# Editing an antibody Fv against an HTH cro/C1-type domain-containing protein

Target, an HTH cro/C1-type domain-containing protein from Pseudomonadota: MTSRNLRLFGLHLAWLRKQRGWSQETLSLESGLSRSYLSGIESGKRNLALANICRLAETLAVPTPEMLDFSRHDASQLQVEQSRAPFGNRQRAAIEATVRHMAELTEPELNLVAAVARALAGKGSFRPSLTHATNAAPDAVGDNKD

Starting Fv, with VH and VL each numbered sequentially: VH: QVQLQESGPGLVKPSETLSLTCTVSGFSVSDYNLHWVRQAPGKGLEWLGVIFGDGFTLYNTPFTSRLTISVDTSKNQFSLKLSSVTAADTAVYYCARQSGTEIDHWGQGTLVTVSS VL: EIVLTQSPDFQSVTPKEKVTITCRASQSVRFYLHWYQQKPDQSPKLLIKHTSELASGIPSRFSGSGSGTDFTLTINSLEAEDAATYYCQQAFPYPYTFGQGTKLEIK

The predicted pose of the binder on its target:
């Protein structure tokens, strides 16, 4: 039961199509699949056979495994979908600024950022009853600039 | 009849923001991919970026940090903002409509000069 | 970042003669190649879409051929009004890119 996977695939297909500058109509003409069928896939309302996934891969000139690599959208697009009102304006601006800088980082540096984010997210439900073993970074309410 | 018309200031100072609007008629901005293309004097055509009917944008790599394309469906317009301009941004700017994968209609173009 | 290279850059041609302009892509664009005509002080105008399909209202003396990386625009009986700069453009994928242009003059 994978309506979540159908939604992720639909978002990924739309992203791949848009990277080529194609409308749904263009993808329909080039793939030989109907426009209503493609619209249903992209909206996550329609399952599709492996044969059609392969046809779409050939049409879009992408390796077939990349059609299923929708996990690259998972962290950002699932967070947006899961949170109907996920972030206030200040928090959203901070997230966007952080992501902008990540493109300049090496893989070890990105791994460090991921580890820090994971640790900070885990402390979100922390309720200190005694002395905390380590102080967190400066108060989250008054976040450090960066 | 399909028409696109660029408008905006013809002179912009260095380091400021170039701002243009394309007003369209004969079609809805929400139904087509819409483009900005420029041409420096005596030079060839340079693609700047595109906006889709749903507001999704893609920009040419040199412009990703400076370019914003937006759409106003209530006015049937789309616009370009290019920040931190230099003399190298002096060009005729065209708005254009994509049908299929080709650009089938172009605005008449507007010259923007970047000068002190 | 697909580079399109046109040849020649400039050509002076007698009316009624055949003109051939070539466009070579740095990698395959399949058949997603379009041709535009730009007369002095005017906007570009679509001539040929998808390698070989004439755009609406374009005279049949214009034709296009090719595939993959090598494309040709042909004008079979050149008329004085065909004096212009011609651009090829690829549409697979974004960013769209243009050839450097071929300027035709009429003798």
């Amino acid at each position: 039961m994978t309506s979540r996977n159908l939604r992720l695939f639909g978002l990924h297909l739309a992203w791949l199509r848009k990277q080529r500058g194609w409308s749904q109509e263009t993808l329909s003409l080039e793939s030989g699949l109907s426009r209503s069928y493609l619209s249903g896939i992209e909206s996550g309302k329609r399952n599709l056979a492996l044969a059609n996934i392969c046809r779409l891969a050939e049409t879009l000139a992408v390796p077939t495994p990349e059609m299923l690599d929708f996990s690259r959208h998972d962290a950002s697009q699932l967070q947006v979908e899961q949170s109907r009102a996920p972030f206030g304006n200040r928090q959203r601006a901070a997230i966007e600024a952080t992501v902008r800088h990540m493109a300049e980082l090496t893989e070890p540096e990105l791994n460090l950022v991921a580890a820090v984010a994971r640790a900070l997210a885990g402390k979100g439900s922390f309720r200190p009853s005694l002395t905390h073993a380590t102080n967190a970074a400066p108060d989250a309410v008054g976040d450090n600039k960066d | 009849q399909v028409q696109l018309q660029e408008s905006g200031p013809g002179l912009v100072k260095p380091s400021e923001t170039l701002s243009l609007t394309c007003t369209v008629s004969g079609f809805s901005v929400s139904d087509y991919n819409l483009h900005w293309v420029r041409q420096a004097p005596g030079k060839g055509l340079e693609w700047l970026g595109v906006i889709f009917g749903d507001g999704f944008t893609l920009y040419n790599t040199p412009f990703t940090s400076r370019l914003t394309i937006s759409v106003d469906t209530s006015k049937n317009q789309f616009s370009l903002k290019l920040s931190s301009v230099t003399a190298a941004d002096t060009a005729v700017y065209y708005c254009a409509r994509q049908s299929g994968t080709e650009i089938d209609h172009w605005g008449q173009g507007t010259l923007v000069t970047v000068s002190s | 970042e697909i580079v399109l290279t046109q040849s020649p850059d400039f050509q002076s041609v007698t009316p009624k003669e055949k003109v051939t302009i070539t466009c070579r892509a740095s990698q395959s664009v399949r058949f997603y190649l379009h041709w535009y005509q730009q007369k002095p002080d005017q906007s570009p105008k679509l001539l040929i879409k998808h390698t070989s399909e004439l755009a609406s209202g374009i005279p049949s003396r214009f034709s296009g051929s090719g595939s993959g990386t090598d494309f040709t625009l042909t004008i079979n009986s050149l008329e004085a009004e065909d004096a212009a700069t011609y651009y090829c453009q690829q549409a697979f994928p974004y960013p769209y890119t243009f050839g450097q242009g071929t300027k035709l003059e009429i003798k």

All structures and binding effects here are computed predictions that only experiments could confirm.

## Trial 1: VH T101F

Q: Does VH T101F, in CDR-H3, damage binding to the target?

A: It does; predicted binding suffers. Neither this variant nor its parent, the starting design, can be placed reliably on the target, so contacts cannot explain the decline. VH Thr101 stays.

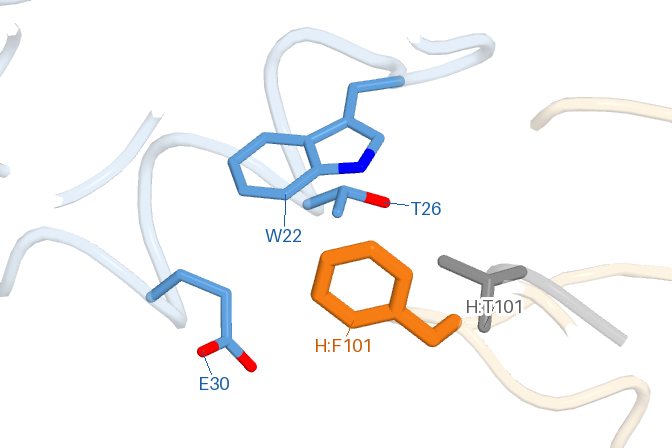
VH T101F, with the old side chain in gray, the new one in orange, and target Trp22, Thr26 and Glu30 in blue. These views use one predicted model apiece and draw its polar contacts as dashes; the text follows the consensus of the predictions, so the two can differ.

## Trial 2: VL Y94L

Q: Is VL Y94L, in CDR-L3, an upgrade?

A: Yes, a large predicted upgrade, and it becomes the parent. A well-defined complex now appears, with VL Leu94 lying against target Gln19, Arg20 and Gly21 and forming a backbone-to-backbone hydrogen bond with Gln19. Leucine may fit this helix end better than the bulkier tyrosine, letting the backbones meet.

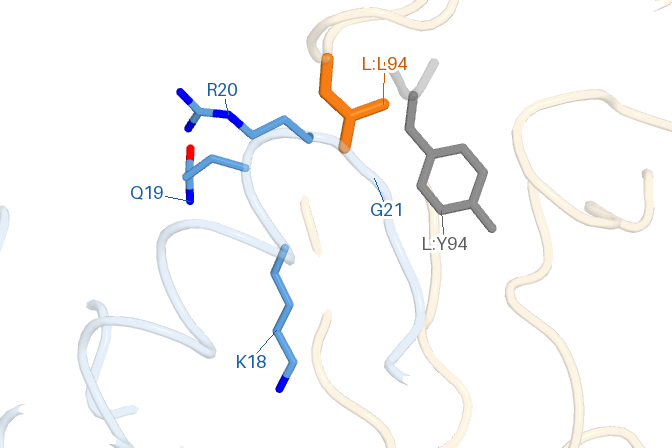
VL Y94L beside target Lys18, Gln19, Arg20 and Gly21.

## Trial 3: VL Y32N

Q: Suppose CDR-L1 carries VL Y32N. Is the Fv a poorer binder?

A: Yes, it is predicted to be far poorer. VL Tyr32 rests against target Trp22 and Glu30 and hydrogen-bonds to Glu30, whereas the asparagine variant has no dependable binding mode. Asparagine probably lacks both the reach and the aromatic surface for this job. Tyrosine stays.

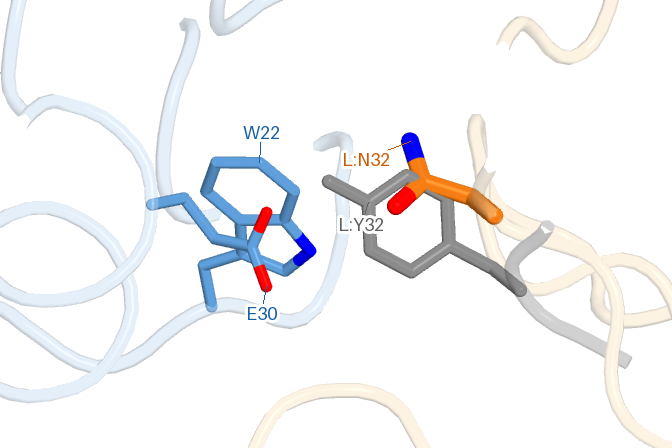
VL Y32N with target Trp22 and Glu30.

## Trial 4: VH N33S

Q: A colleague thinks VH N33S, in CDR-H1, weakens binding relative to the parent. Is that so?

A: No, modelled binding is comparable. Serine, also small and polar, keeps asparagine's hydrogen bond to the backbone of target Gly21.

The Fv shifts, however. VH Asp31 gains a salt bridge to target Arg35, while VH Phe52 and Thr101 meet target Trp22 and Glu30, respectively. VH Gln98 and VL Arg30 lose their hydrogen bonds to the target backbone at Gly21 and Thr59, and VL Pro93 leaves target Arg20. These changes appear to cancel, and the parent keeps VH Asn33.

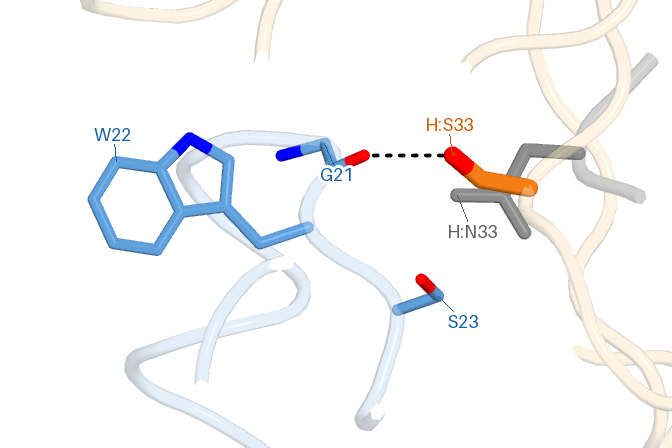
VH N33S near target Gly21, Trp22 and Ser23.

## Trial 5: VL L94E

Q: Is binding lost with VL L94E, in CDR-L3?

A: Yes, predicted binding declines steeply. Leucine sits along target Gln19 to Gly21, but with glutamate the placement of the Fv becomes uncertain. Despite the nearby target Arg20, this spot seems to need a medium-sized nonpolar group, perhaps because burying a charge is costly. VL Leu94 stays.

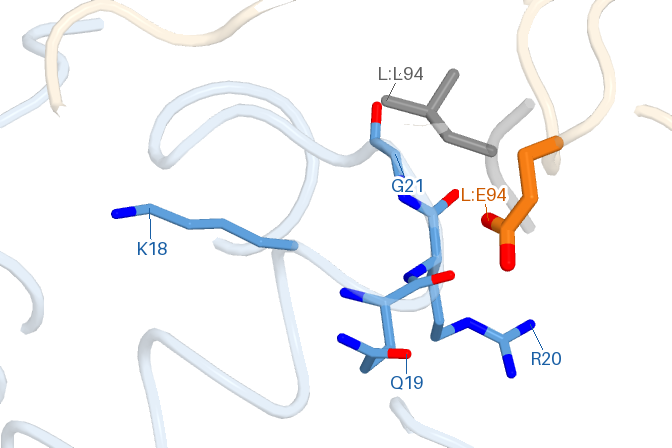
VL L94E alongside target Lys18 through Gly21.

## Trial 6: VH F56D

Q: Would you expect VH F56D, in CDR-H2, to destabilise the complex?

A: No, the complex is predicted to be stabilised. Phenylalanine simply leans on target Lys18; aspartate keeps that contact and adds a salt bridge. Pairing with the lysine's positive charge likely explains the gain, and VH Asp56 joins the parent.

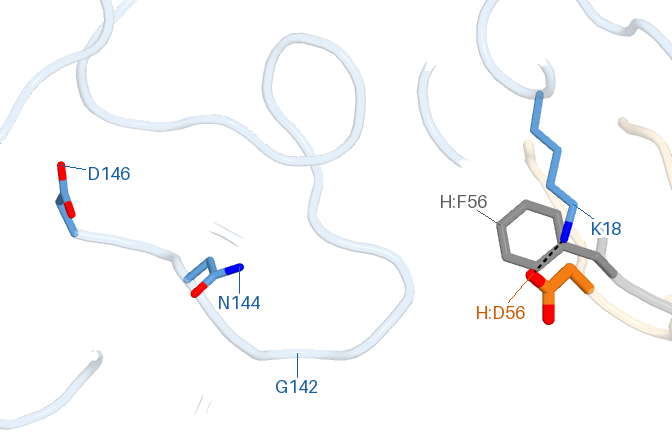
VH F56D with target Lys18, Gly142, Asn144 and Asp146.

## Trial 7: VH D56Q

Q: Assess whether VH D56Q, at the same position, damages binding.

A: It does; computed binding suffers badly. Glutamine still touches target Lys18, but a neutral hydrogen bond replaces the salt bridge. Since both glutamine and phenylalanine trail aspartate, negative charge seems to be what counts here. The parent is unchanged.

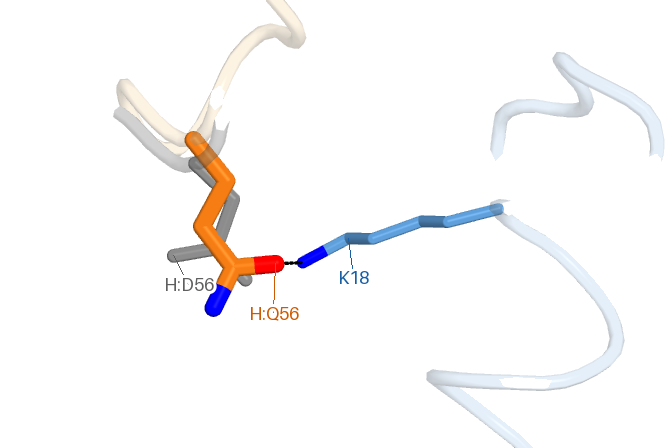
VH D56Q next to target Lys18.

## Trial 8: VL P93F

Q: Is VL P93F, in CDR-L3, an upgrade on the parent?

A: Yes, a predicted upgrade, and it is carried forward. Proline contacts only target Arg20, while phenylalanine also covers Gln19. VL Tyr96 now meets target Arg20 and hydrogen-bonds to its backbone, although VL Phe92 gives up target Arg20 and Trp22. The benefit may come from the broader ring, the rearranged neighbours, or both.

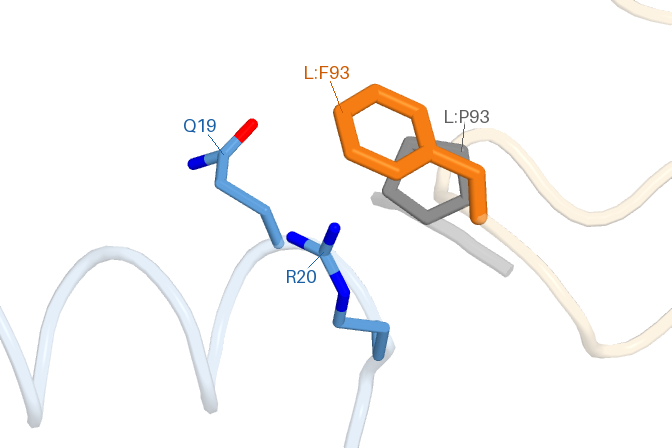
VL P93F beside target Gln19 and Arg20.

## Trial 9: VH F52D

Q: Suppose VH F52D is present in CDR-H2. Does the Fv become a poorer binder?

A: Yes, a much poorer one in the prediction. VH Phe52 covers target Lys18 and Gly21, and aspartate trades that packing for a salt bridge to Lys18. VH Leu58 also loses the lysine, though VL Leu94 picks up target Arg20. With VH Asp56 already paired to Lys18, another charge probably cannot repay the loss of the ring. Phenylalanine stays.

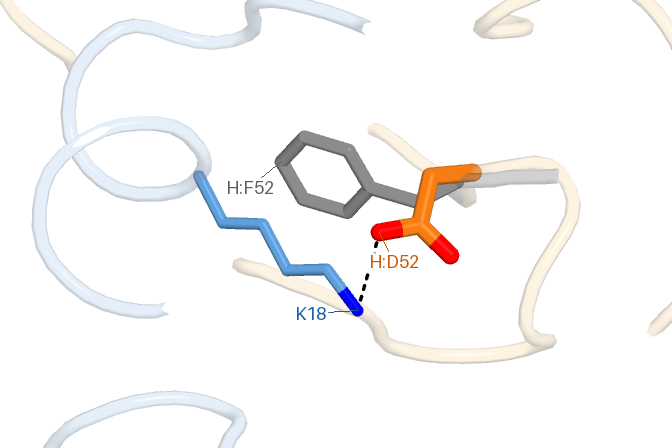
VH F52D near target Lys18, with the old binder laid onto the new pose.

## Trial 10: VH F52E

Q: My colleague expects the VH F52E variant to bind more poorly than the parent. Do you agree?

A: Yes, its modelled binding is far weaker. Glutamate touches target Lys18 without forming a salt bridge and misses Gly21, while VH Asp56 loses its packing against the lysine. A longer acid appears no substitute for the ring either, so the edit is dropped.

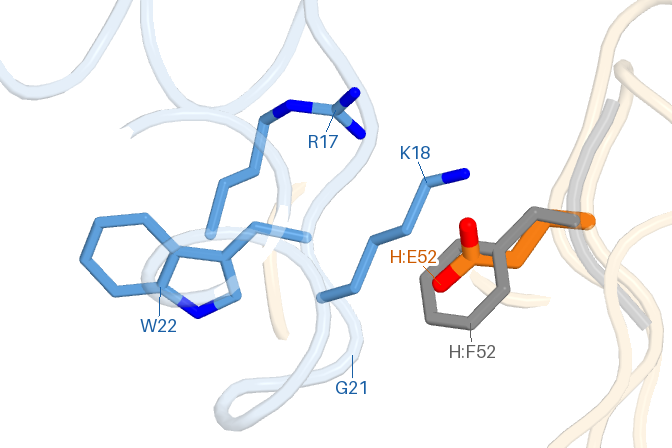
VH F52E with target Arg17, Lys18, Gly21 and Trp22.

## Trial 11: VH G100H

Q: Is binding lost with VH G100H, in CDR-H3?

A: No, predicted binding is gained. Glycine offers only a hydrogen bond from its backbone to target Thr26. Histidine keeps it, settles against target Thr26, Leu29 and Glu30, and hydrogen-bonds to Glu30. Its polar ring seems well suited to this partly nonpolar, partly acidic helix face. VH His100 enters the parent.

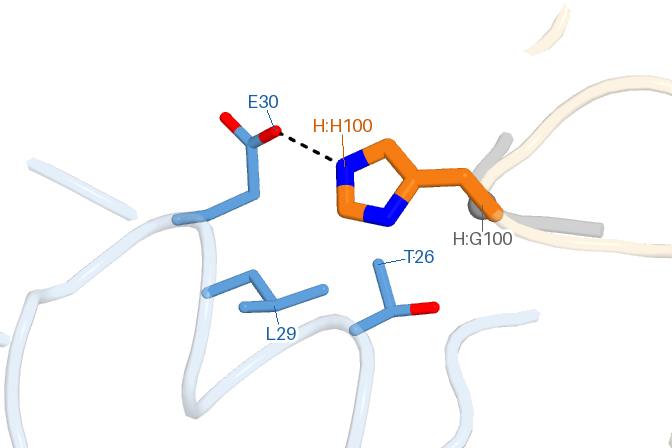
VH G100H beside target Thr26, Leu29 and Glu30.

## Trial 12: VL F92Y

Q: Would you expect VL F92Y, in CDR-L3, to destabilise the complex?

A: No, computed stability stays about the same. Phenylalanine sits against target Ala61, whereas tyrosine only grazes Ala61 and Arg20. VH Asn33 gains contact with target Ser23, but VH Thr101 leaves target Trp22 and VL Arg30 loses its hydrogen bond to the target Thr59 backbone. The contacts do not show why these losses cost so little. VL Phe92 stays.

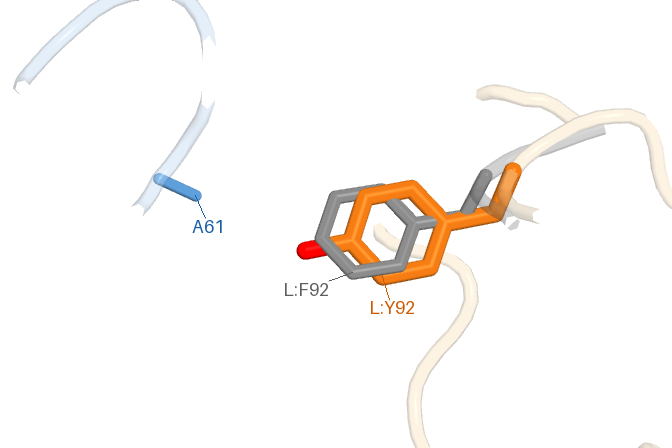
VL F92Y next to target Ala61.

## Trial 13: VH F52H

Q: Assess whether VH F52H, in CDR-H2, damages binding.

A: It does; predicted binding suffers. Histidine touches target Lys18 and Gly21 just as phenylalanine does, so the contacts alone do not explain the drop. A smaller, more polar ring may pack less effectively. The parent keeps VH Phe52.

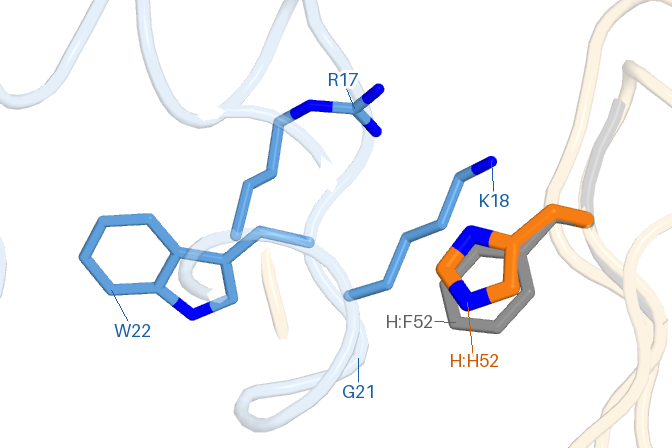
VH F52H with target Arg17, Lys18, Gly21 and Trp22, the old binder superimposed on the new pose.

## Trial 14: VH N33F

Q: Is VH N33F, in CDR-H1, an upgrade?

A: No, a large predicted downgrade. Phenylalanine lies against target Gly21, Trp22 and Ser23 but forfeits asparagine's hydrogen bond to the Gly21 backbone. VH Phe52 also leaves target Gly21, and VH Asp56 and Leu58 lose their packing with target Lys18. The bulky ring probably pushes CDR-H2 out of place, and the edit is set aside.

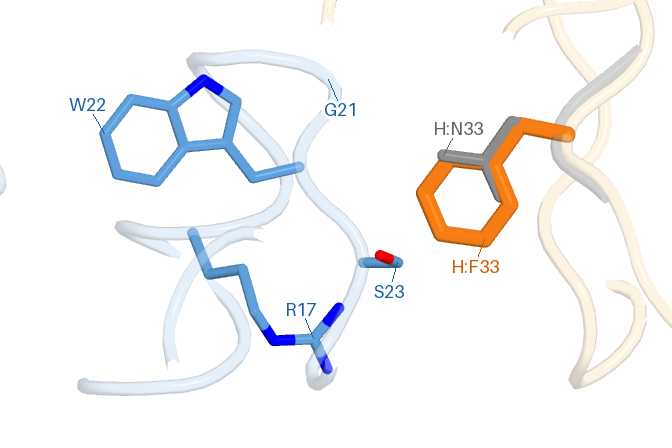
VH N33F with target Arg17, Gly21, Trp22 and Ser23, the old binder overlaid on the new pose.

## The best design and what the target favors

The best design carries VH F56D+G100H and VL P93F+Y94L, and is predicted to bind far better than the start, in a well-defined complex.

Its sequence: VH: QVQLQESGPGLVKPSETLSLTCTVSGFSVSDYNLHWVRQAPGKGLEWLGVIFGDGDTLYNTPFTSRLTISVDTSKNQFSLKLSSVTAADTAVYYCARQSHTEIDHWGQGTLVTVSS VL: EIVLTQSPDFQSVTPKEKVTITCRASQSVRFYLHWYQQKPDQSPKLLIKHTSELASGIPSRFSGSGSGTDFTLTINSLEAEDAATYYCQQAFFLPYTFGQGTKLEIK

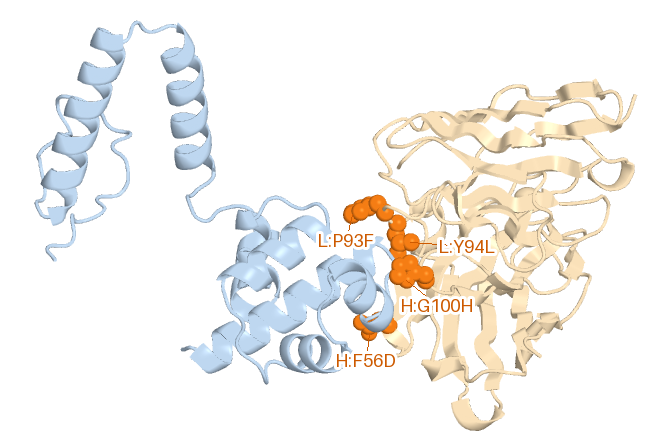
The whole final complex, with the target in pale blue, the binder in pale orange, and side chains that differ from the start as orange spheres.

The predictions favor a binder that grips the target's Gly21 to Ser23 loop and the helices on either side. Around target Lys18, they favor both charge and packing: VH Asp54 and Asp56 supply salt bridges, while VH Phe52 and Leu58 supply nonpolar surface. A small polar residue at VH 33, asparagine or serine, hydrogen-bonds to the target Gly21 backbone, as VH Gln98 also does in the best design.

Target Gln19 and Arg20 are best served by an aromatic ring at VL 93 and leucine at VL 94, supported by VL Tyr96. Across target Trp22, Thr26, Leu29 and Glu30, the preference is for rings that can also hydrogen-bond, namely VL Tyr32 and VH His100. VL 92 accepts phenylalanine or tyrosine.

The predictions argue against an acid or histidine at VH 52, a neutral replacement for VH Asp56, phenylalanine at VH 33, asparagine at VL 32, and tyrosine or glutamate at VL 94. Phenylalanine at VH 101 is also disfavored, though it is tried only in a design with no clear binding mode.